# Tuning a nanobody against VapC

The target is the tRNA(fMet)-specific endonuclease VapC from Eubacteriales: MKSNYICLDTSVFVKVLVEEEDSDKATSLMKNIIQSGQLIVLPSFAWAEVGTVLRKKRRRKELAIQEADDFWLEFRQFPGVEYLSDELLMDRAWKISRYFDMPTLYDAAFLAVAEIVKERTGEICEFWTADQRLVDQLNGRKDYVRWLKE

The starting nanobody is: DVQLVESGGGLVQPGGSLRLSCAASGRTFSILVMGWFRQAPGKEREFIGAISWISGWTYYAVSEKGRFTISRDNSKNTLYLQMNSLRPEDTAVYYCAASDFVRGFREPERYDYWGQGTLVTVSS

This is the structural model for those sequences.
Amino acid sequence: MKSNYICLDTSVFVKVLVEEEDSDKATSLMKNIIQSGQLIVLPSFAWAEVGTVLRKKRRRKELAIQEADDFWLEFRQFPGVEYLSDELLMDRAWKISRYFDMPTLYDAAFLAVAEIVKERTGEICEFWTADQRLVDQLNGRKDYVRWLKE
Amino acid sequence: DVQLVESGGGLVQPGGSLRLSCAASGRTFSILVMGWFRQAPGKEREFIGAISWISGWTYYAVSEKGRFTISRDNSKNTLYLQMNSLRPEDTAVYYCAASDFVRGFREPERYDYWGQGTLVTVSS
């Protein structure tokens, strides 16, 4: 039986919205999430990350003005998105960032979401990412992490 | 391998209303967007609006002034176009289309599957 919970990196959301390498894999993943009724659990800043990527792509003229607006609306309307914002997230992200010597907390916060969801629900919360550097940095030490290309 | 079949076209008087239907069948799981277009004689296909199968959100042409409403019935895999306050310039063949991609849904070139079209004539 599949878990009711999943966590997605911003890189995966962007591939669902904007046609890029591996967008077919990202859209297949998203379709399966929706069909299964899974809840997507994210750190509370995640909407700002997605929005920032879309704004940067618009400013670089990689997206038309209307396209950026449409993708923002599409993201805002995704079903089953929940944001996690409690203090356990902050402390867990700090511990993860120290363990892997990460330069920021952003990636660590996504990992922390997956771990906290597992602890609270007893269900594995997979974390999916398209970021090869993050996958390489983790070096297989987090068994809930899934690489989109794999 | 998606088939789209429009219905509901016909003759209607100015000021009248009409509801078009588009039934989708086949490998409908692959569809991410469905849209409505129209083509008057001698003109290019014109985007009316679209609905995302991921978010469920509806998008309309920037020029749309609220006379047309897009909706769907998930239990029937059916897309609807409700047209109100119809005018003679709304006379066109109306097309349903579907795409496996979200990006570019306002452009007819980005749609892989098309229905046969249904003629709407607005005339007294």
């Amino acid at each position: 039986m599949k878990s009711n919970y999943i966590c997605l990196d911003t890189s995966v959301f962007v591939k669902v919205l904007v046609e890029e390498e591996d967008s077919d894999k990202a859209t297949s993943l998203m379709k399966n999430i929706i069909q299964s009724g899974q809840l997507i659990v994210l750190p509370s800043f995640a909407w700002a990350e997605v929005g920032t990527v879309l704004r940067k792509k618009r400013r670089r003229k990689e997206l038309a003005i209307q396209e950026a607006d449409d993708f923002w609306l599409e993201f805002r309307q995704f079903p089953g998105v929940e944001y996690l914002s409690d203090e356990l997230l902050m402390d867990r992200a700090w511990k993860i960032s120290r363990y892997f010597d990460m330069p920021t907390l952003y990636d660590a916060a996504f990992l922390a979401v997956a771990e906290i969801v597992k602890e609270r629900t007893g269900e594995i919360c997979e974390f999916w990412t398209a970021d090869q550097r993050l996958v390489d940095q983790l070096n297989g030490r987090k068994d809930y992490v899934r690489w989109l290309k794999e | 391998d998606v088939q789209l079949v429009e219905s509901g076209g016909g003759l209607v008087q100015p000021g009248g209303s009409l509801r078009l239907s588009c039934a989708a069948s086949g490998r409908t799981f692959s569809i991410l967007v469905m849209g409505w277009f129209r083509q008057a004689p001698g003109k290019e296909r014109e985007f009316i609006g679209a609905i995302s199968w991921i978010s469920g959100w509806t998008y309309y042409a920037v020029s749309e002034k609220g006379r047309f409403t897009i909706s769907r019935d998930n239990s029937k895999n059916t897309l609807y176009l409700q047209m109100n306050s119809l005018r003679p310039e709304d006379t066109a063949v109306y097309y349903c289309a579907a795409s496996d991609f979200v990006r570019g849904f306002r452009e007819p070139e980005r749609y892989d599957y098309w229905g046969q079209g249904t003629l709407v004539t607005v005339s007294s």

The site on VapC is mostly helical. It offers a hydrophobic patch around Ile34 and Phe78, a positive charge at Lys31, and acidic side chains at Glu19, Glu67, Asp70 and Glu74. Of the nanobody's binding loops, CDR1 starts beside target Lys31, CDR2 covers the patch and Glu74, and CDR3 reaches the other acids.

Residues are numbered sequentially along each chain, without an antibody numbering scheme. All structures and binding effects here are computed estimates, and confirming them would take experiments.

## I54L, F101Y and F105L

What happens when the first step combines I54L, F101Y and F105L? Computed binding goes up, and all three changes are carried forward.

The binder's Leu54 rests against target Ile34 and Phe78, as isoleucine did, and Tyr101 keeps the contact with target Glu19. Leu105 only grazes target Asp70, where phenylalanine packed. Meanwhile, binder Ser55 and Val102 settle against target Glu74. That closer fit may contribute, but no single change can take the credit.

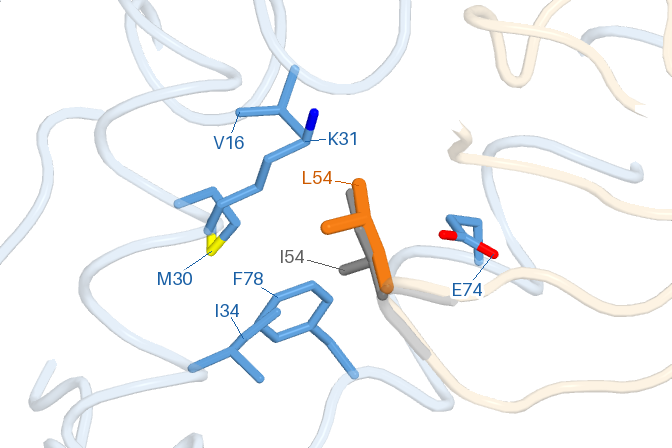
I54L near target Ile34 and Phe78, with the old side chain gray, the new one orange and target residues blue. These views use one predicted model apiece and draw its polar contacts as dashes; the discussion ignores those that don't recur across predictions.

## S52I, S55G and Y59F

How does CDR2 respond to S52I, S55G and Y59F? This step is predicted to be very harmful, leaving no reliable bound structure.

In the best design so far, Ser52, Ser55 and Tyr59 all hydrogen-bond to target Glu74. Hydroxyl groups are good partners for a carboxylate, and each change removes one, which probably explains the loss.

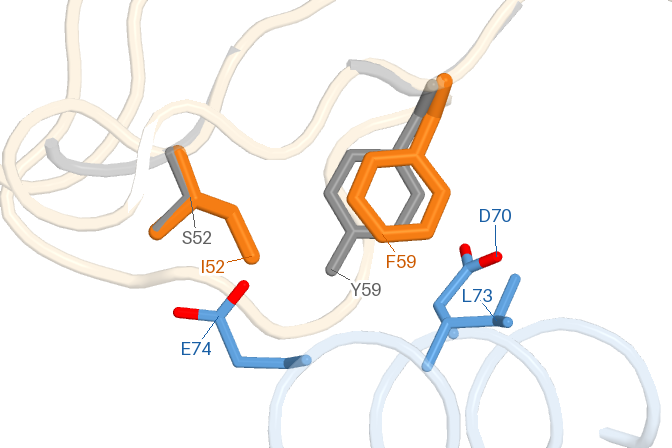
Y59F and S52I laid onto the earlier pose, beside target Asp70, Leu73 and Glu74.

## L32Y, R103Y and R106K

What about L32Y with R103Y and R106K? Computed binding goes down sharply, and the nanobody cannot be placed with confidence.

Beforehand, binder Leu32 lies against target Thr27 and Lys31, while Arg103 and Arg106 form salt bridges with target Glu67 and Asp70, respectively. Tyrosine lacks arginine's charge and lysine has a shorter reach, so those pairings may suffer. Added bulk at binder position 32 could also matter.

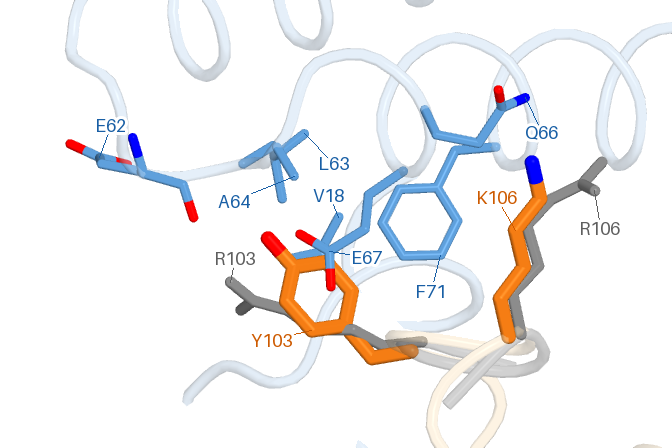
R103Y and R106K laid onto the earlier pose, near target Gln66, Glu67 and Phe71.

## I31L

Does I31L alone make a difference? It is predicted to be harmful, so isoleucine stays.

The binder's Ile31 has no consistent contact with VapC, and leucine merely brushes target Lys31. The contacts do not explain the decline.

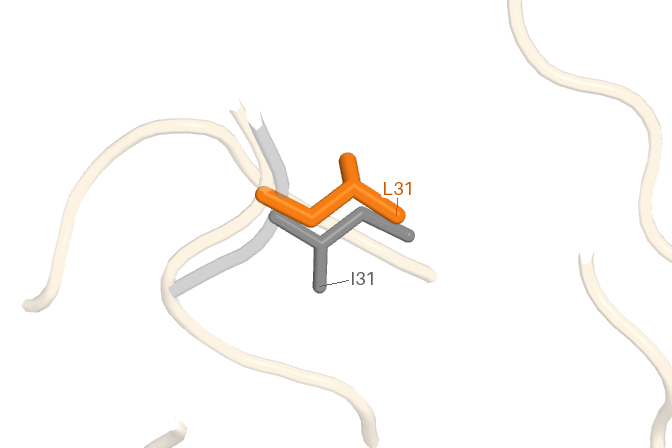
I31L, with no target residue close enough to draw.

## S30W, Y101I and R103D

Where do S30W, Y101I and R103D lead? They send computed binding far down, with no dependable pose.

Binder Ser30 had only skimmed target Lys31, and Tyr101 had leaned on target Glu19. R103D puts a negative charge where arginine paired with target Glu67. Repulsion is a plausible cause, though it cannot be separated from the other changes.

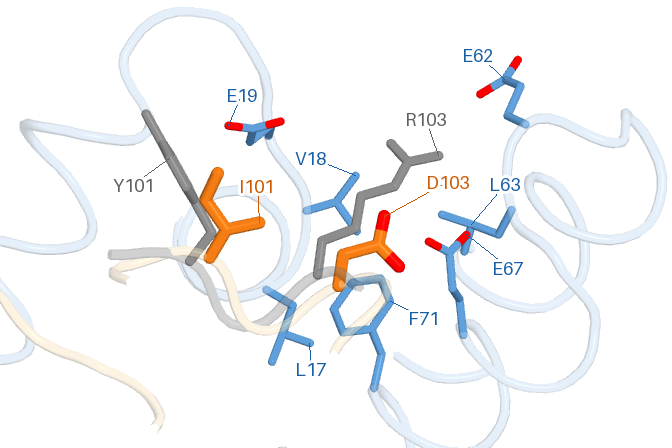
R103D and Y101I laid onto the earlier pose, near target Glu19, Glu67 and Phe71.

## L32F, Y59H and Y101K

How do L32F, Y59H and Y101K fare together? The combination is predicted to be very harmful, and its placement on VapC is uncertain.

The binder's Tyr59 had hydrogen-bonded to the target backbone at Asp70 and Glu74, and to the Glu74 side chain. Histidine may be too short to do the same. The packing of Leu32 against target Thr27 and Lys31, and of Tyr101 against target Glu19, may also be disturbed.

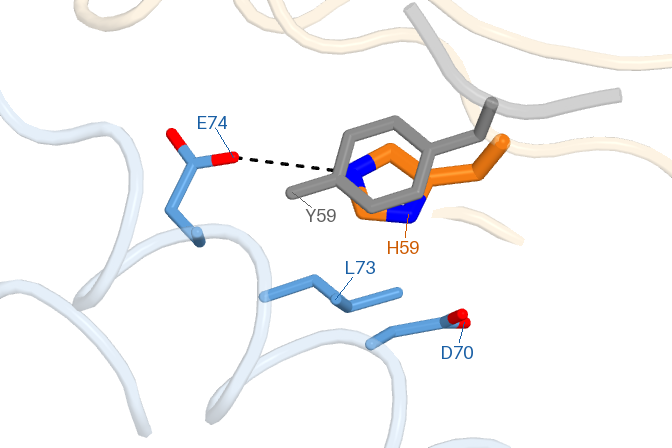
Y59H beside target Asp70, Leu73 and Glu74.

## V33T

What does V33T do by itself? Computed binding goes up by a large margin, making this the best design so far.

Threonine replaces one of valine's methyl groups with a hydroxyl, and neither residue steadily touches VapC. The effect therefore looks indirect, perhaps through the shape of CDR1. Binder Ile31 now packs against target Lys31 and makes a backbone hydrogen bond to it, while binder Phe29 loses its own bond there. Binder Leu32 leaves target Thr27 and Lys31, and binder Arg27 comes near that lysine's like charge.

CDR3 also sits differently in this design: Tyr101 meets target Asp24 and Thr27, and Arg103 pairs with target Glu19.

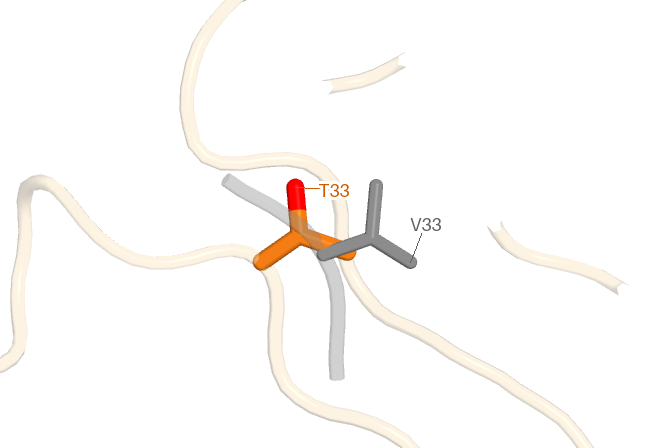
V33T, with no target residue near enough to be shown.

## R27Q and R106K

What follows from exchanging two arginines, through R27Q and R106K? Computed binding goes down.

Binder Gln27 removes the like charge near target Lys31, which ought to be favorable. However, Lys106 hardly reaches target Gln66 and Asp70, where arginine packed and formed a salt bridge. Binder Tyr59 also loses its bond to the Asp70 backbone. These losses seem to outweigh new CDR3 contacts with target Val16 and Leu17.

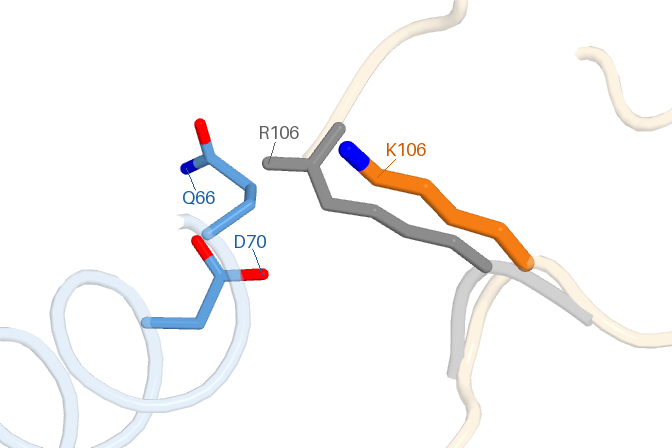
R106K beside target Gln66 and Asp70.

## W53S and R106K

And if R106K comes with W53S? The pair is predicted to be very harmful, and no trustworthy pose emerges.

The binder's Trp53 had spread across target Val16, Thr27, Met30, Lys31 and Ile34. A small, polar serine cannot cover that largely nonpolar surface, which probably compounds any weakening of the salt bridge to target Asp70.

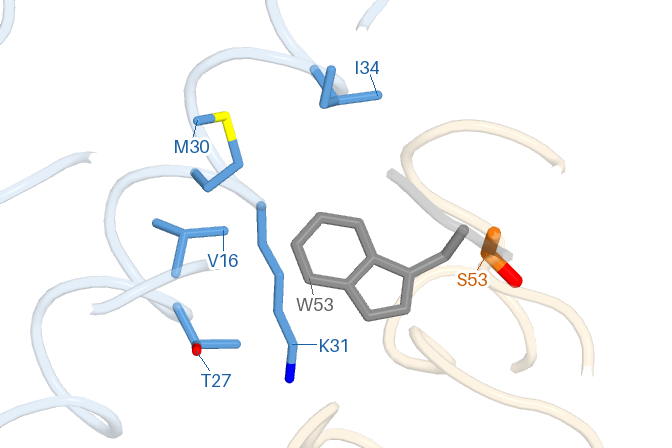
W53S among target Val16, Thr27, Met30, Lys31 and Ile34.

## D100E, Y101G and R106Y

How does CDR3 take D100E, Y101G and R106Y? Computed binding goes down steeply, and the pose shifts.

Binder Asp100 had held target Lys31 through a salt bridge and a backbone hydrogen bond. Glutamate keeps the charge but makes no steady contact, suggesting that geometry matters too. Gly101 gives up target Asp24 and Thr27, while Tyr106 trades the salt bridge with target Asp70 for a hydrogen bond. Binder Ile31 also loses target Lys31, which its CDR1 neighbors pick up.

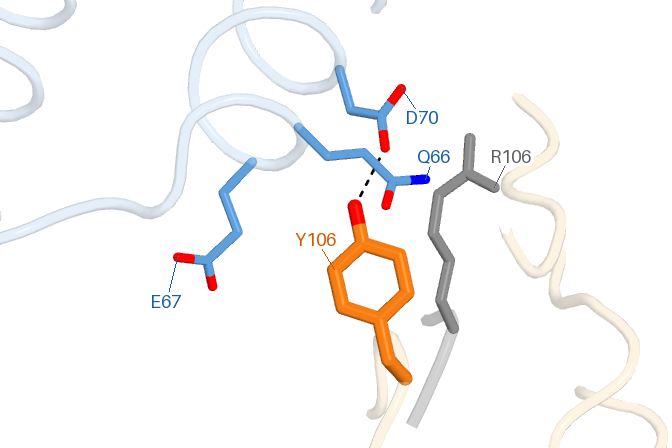
R106Y beside target Gln66, Glu67 and Asp70.

## Y101H

What is the effect of Y101H alone? It is predicted to be harmless but no real gain, so tyrosine stays.

Histidine loses the hydrogen bond to target Asp24 and the packing against Thr27. Nearby, binder Val102 and Arg103 gain contact with target Leu17, and Arg103 bonds to the backbone of target Val16. Either these compensate, or the tyrosine's contacts contribute little.

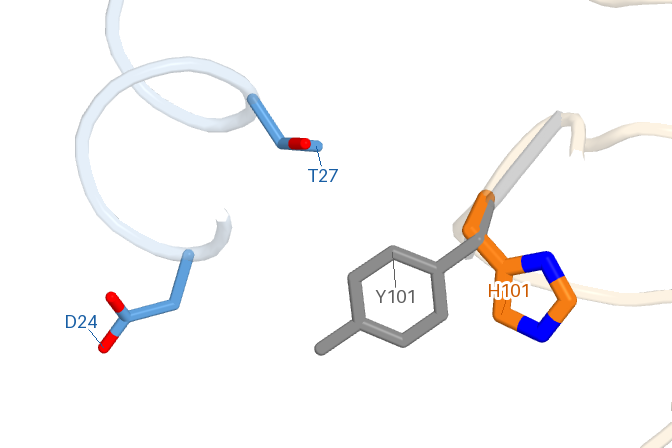
Y101H near target Asp24 and Thr27.

## T28L and L54E

What comes of pairing T28L with L54E? Computed binding goes down a long way, without a credible bound arrangement.

Binder Thr28 had scarcely touched target Gln35, whereas Leu54 sat against target Met30 and Phe78. Burying a charge on that greasy surface would be costly, making L54E the likelier culprit.

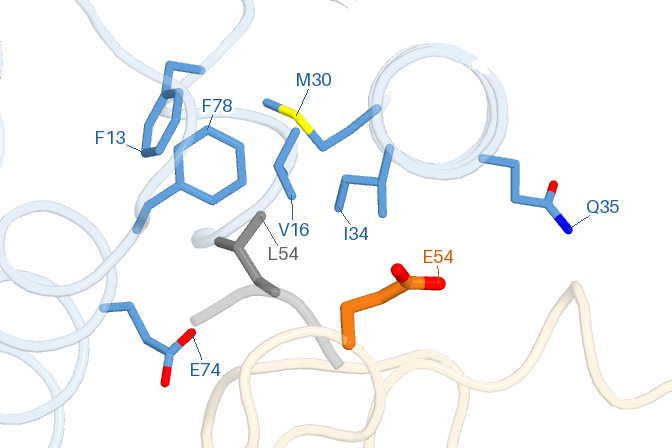
L54E laid onto the earlier pose, near target Val16, Met30 and Phe78.

## L54A and R103P

How do L54A and R103P compare with the best design so far? They are predicted to be very harmful, and the pose is left unresolved.

Alanine is probably too small to fill leucine's place against target Met30 and Phe78. Proline cannot reproduce arginine's salt bridge to target Glu19, may lose the packing on Phe71, and constrains the loop's backbone. Either change could be responsible.

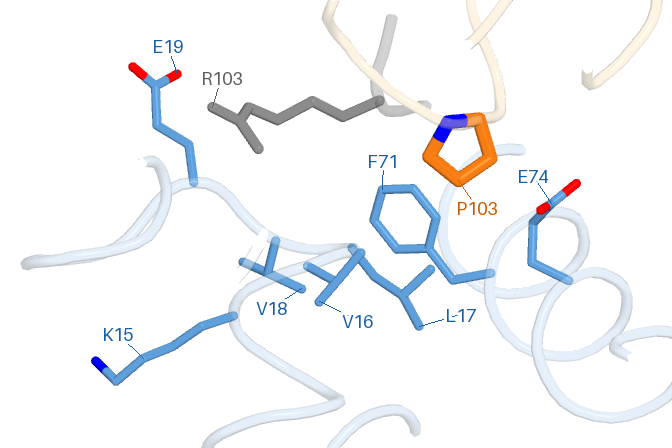
R103P laid onto the earlier pose, near target Val16, Glu19 and Phe71.

## I31L and R103W

What happens when I31L returns alongside R103W? This step is predicted to be helpful, and both changes are kept.

Binder Trp103 gives up the salt bridge but still touches target Glu19 and Phe71, and its broad ring also reaches Val16, Val18 and Ser23. Binder Leu31 retains isoleucine's contacts and adds target Ile34, while Leu54 gains target Val16.

Wider packing plausibly repays the lost charge pair. I31L alone was unfavorable before V33T, so leucine may suit the rearranged CDR1, or tryptophan may be covering its cost.

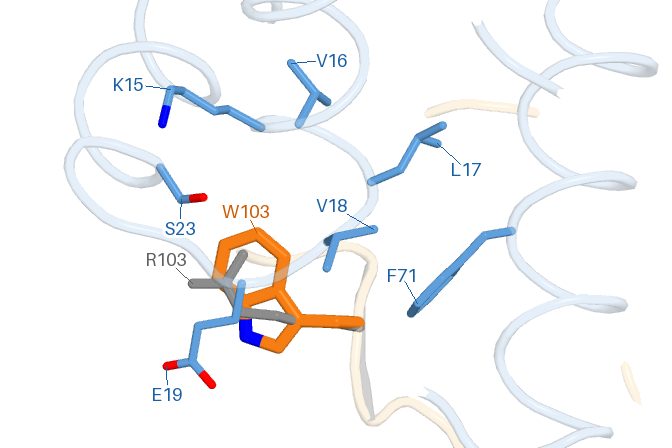
R103W among target Val16, Val18, Glu19, Ser23 and Phe71.

## L54N

Does L54N alter the picture? Computed binding goes down heavily, and no convincing pose remains.

Asparagine is close to leucine in size, but its amide needs hydrogen-bond partners. Leucine's neighbors, target Val16, Met30 and Phe78, offer mostly nonpolar surface. As a lone change, this is the clearest sign that the position favors a hydrophobic side chain.

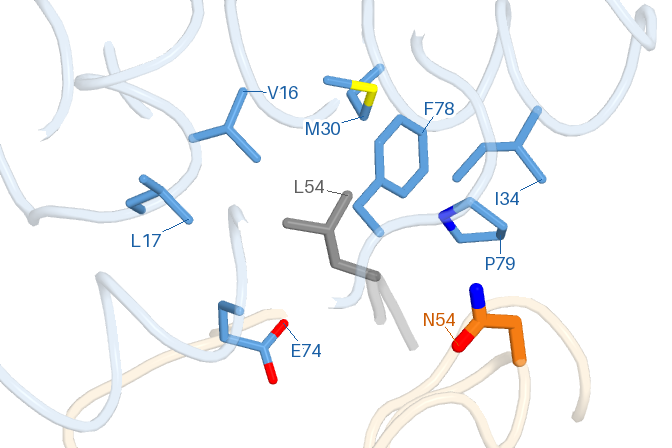
L54N laid onto the earlier pose, near target Val16, Met30 and Phe78.

## L31K, L54F and Y59I

What do L31K, L54F and Y59I do together? They are predicted to be very harmful and are not kept.

Binder Phe54 extends leucine's contacts to target Phe13, Leu17 and Glu74. But the new lysine loses target Ile34 and Gln35, and Ile59 keeps only packing on target Asp70, with none of tyrosine's hydrogen bonds. These losses may dominate, or the larger ring may fit poorly despite touching more.

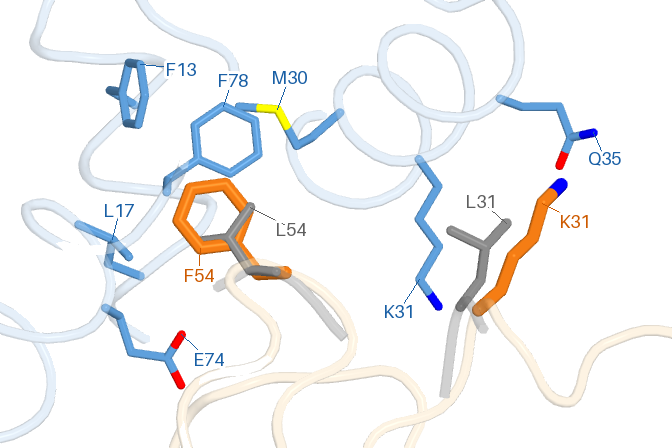
L54F and L31K, with target Phe13, Leu17, Met30, Lys31 and Phe78.

## The resulting design

The best design overall carries I31L, V33T, I54L, F101Y, R103W and F105L. Its computed binding is far above the start's, and its interface is predicted with confidence.

Its sequence is: DVQLVESGGGLVQPGGSLRLSCAASGRTFSLLTMGWFRQAPGKEREFIGAISWLSGWTYYAVSEKGRFTISRDNSKNTLYLQMNSLRPEDTAVYYCAASDYVWGLREPERYDYWGQGTLVTVSS

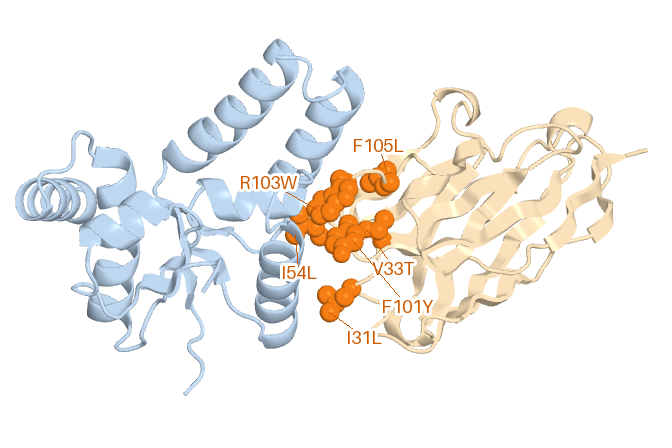
The whole final complex, with the target pale blue, the binder pale orange and side chains that differ from the start as orange spheres.

## What VapC wants from a binder

The predictions favor hydrophobic cover over target Val16, Met30, Ile34 and Phe78, supplied by binder Trp53, Leu54 and Leu31, with Trp103 extending it toward target Phe71. They also favor threonine at binder position 33, apparently for its influence on loop shape.

Around that core, the favored design offers hydroxyls from Ser52, Ser55 and Tyr59 to target Glu74. Binder Asp100 pairs with target Lys31, Arg106 with target Asp70, and Arg110 with target Glu19. Support for these polar contacts comes from modelled structures and combined changes, so their individual worth is uncertain. Binder position 101 accepts histidine about as well as tyrosine.

Above all, the predictions argue against a polar side chain at binder position 54. They also disfavor combinations that strip the CDR2 hydroxyls, shrink Trp53 or Leu54, replace Arg106 even with lysine, or put aspartate or proline at binder position 103.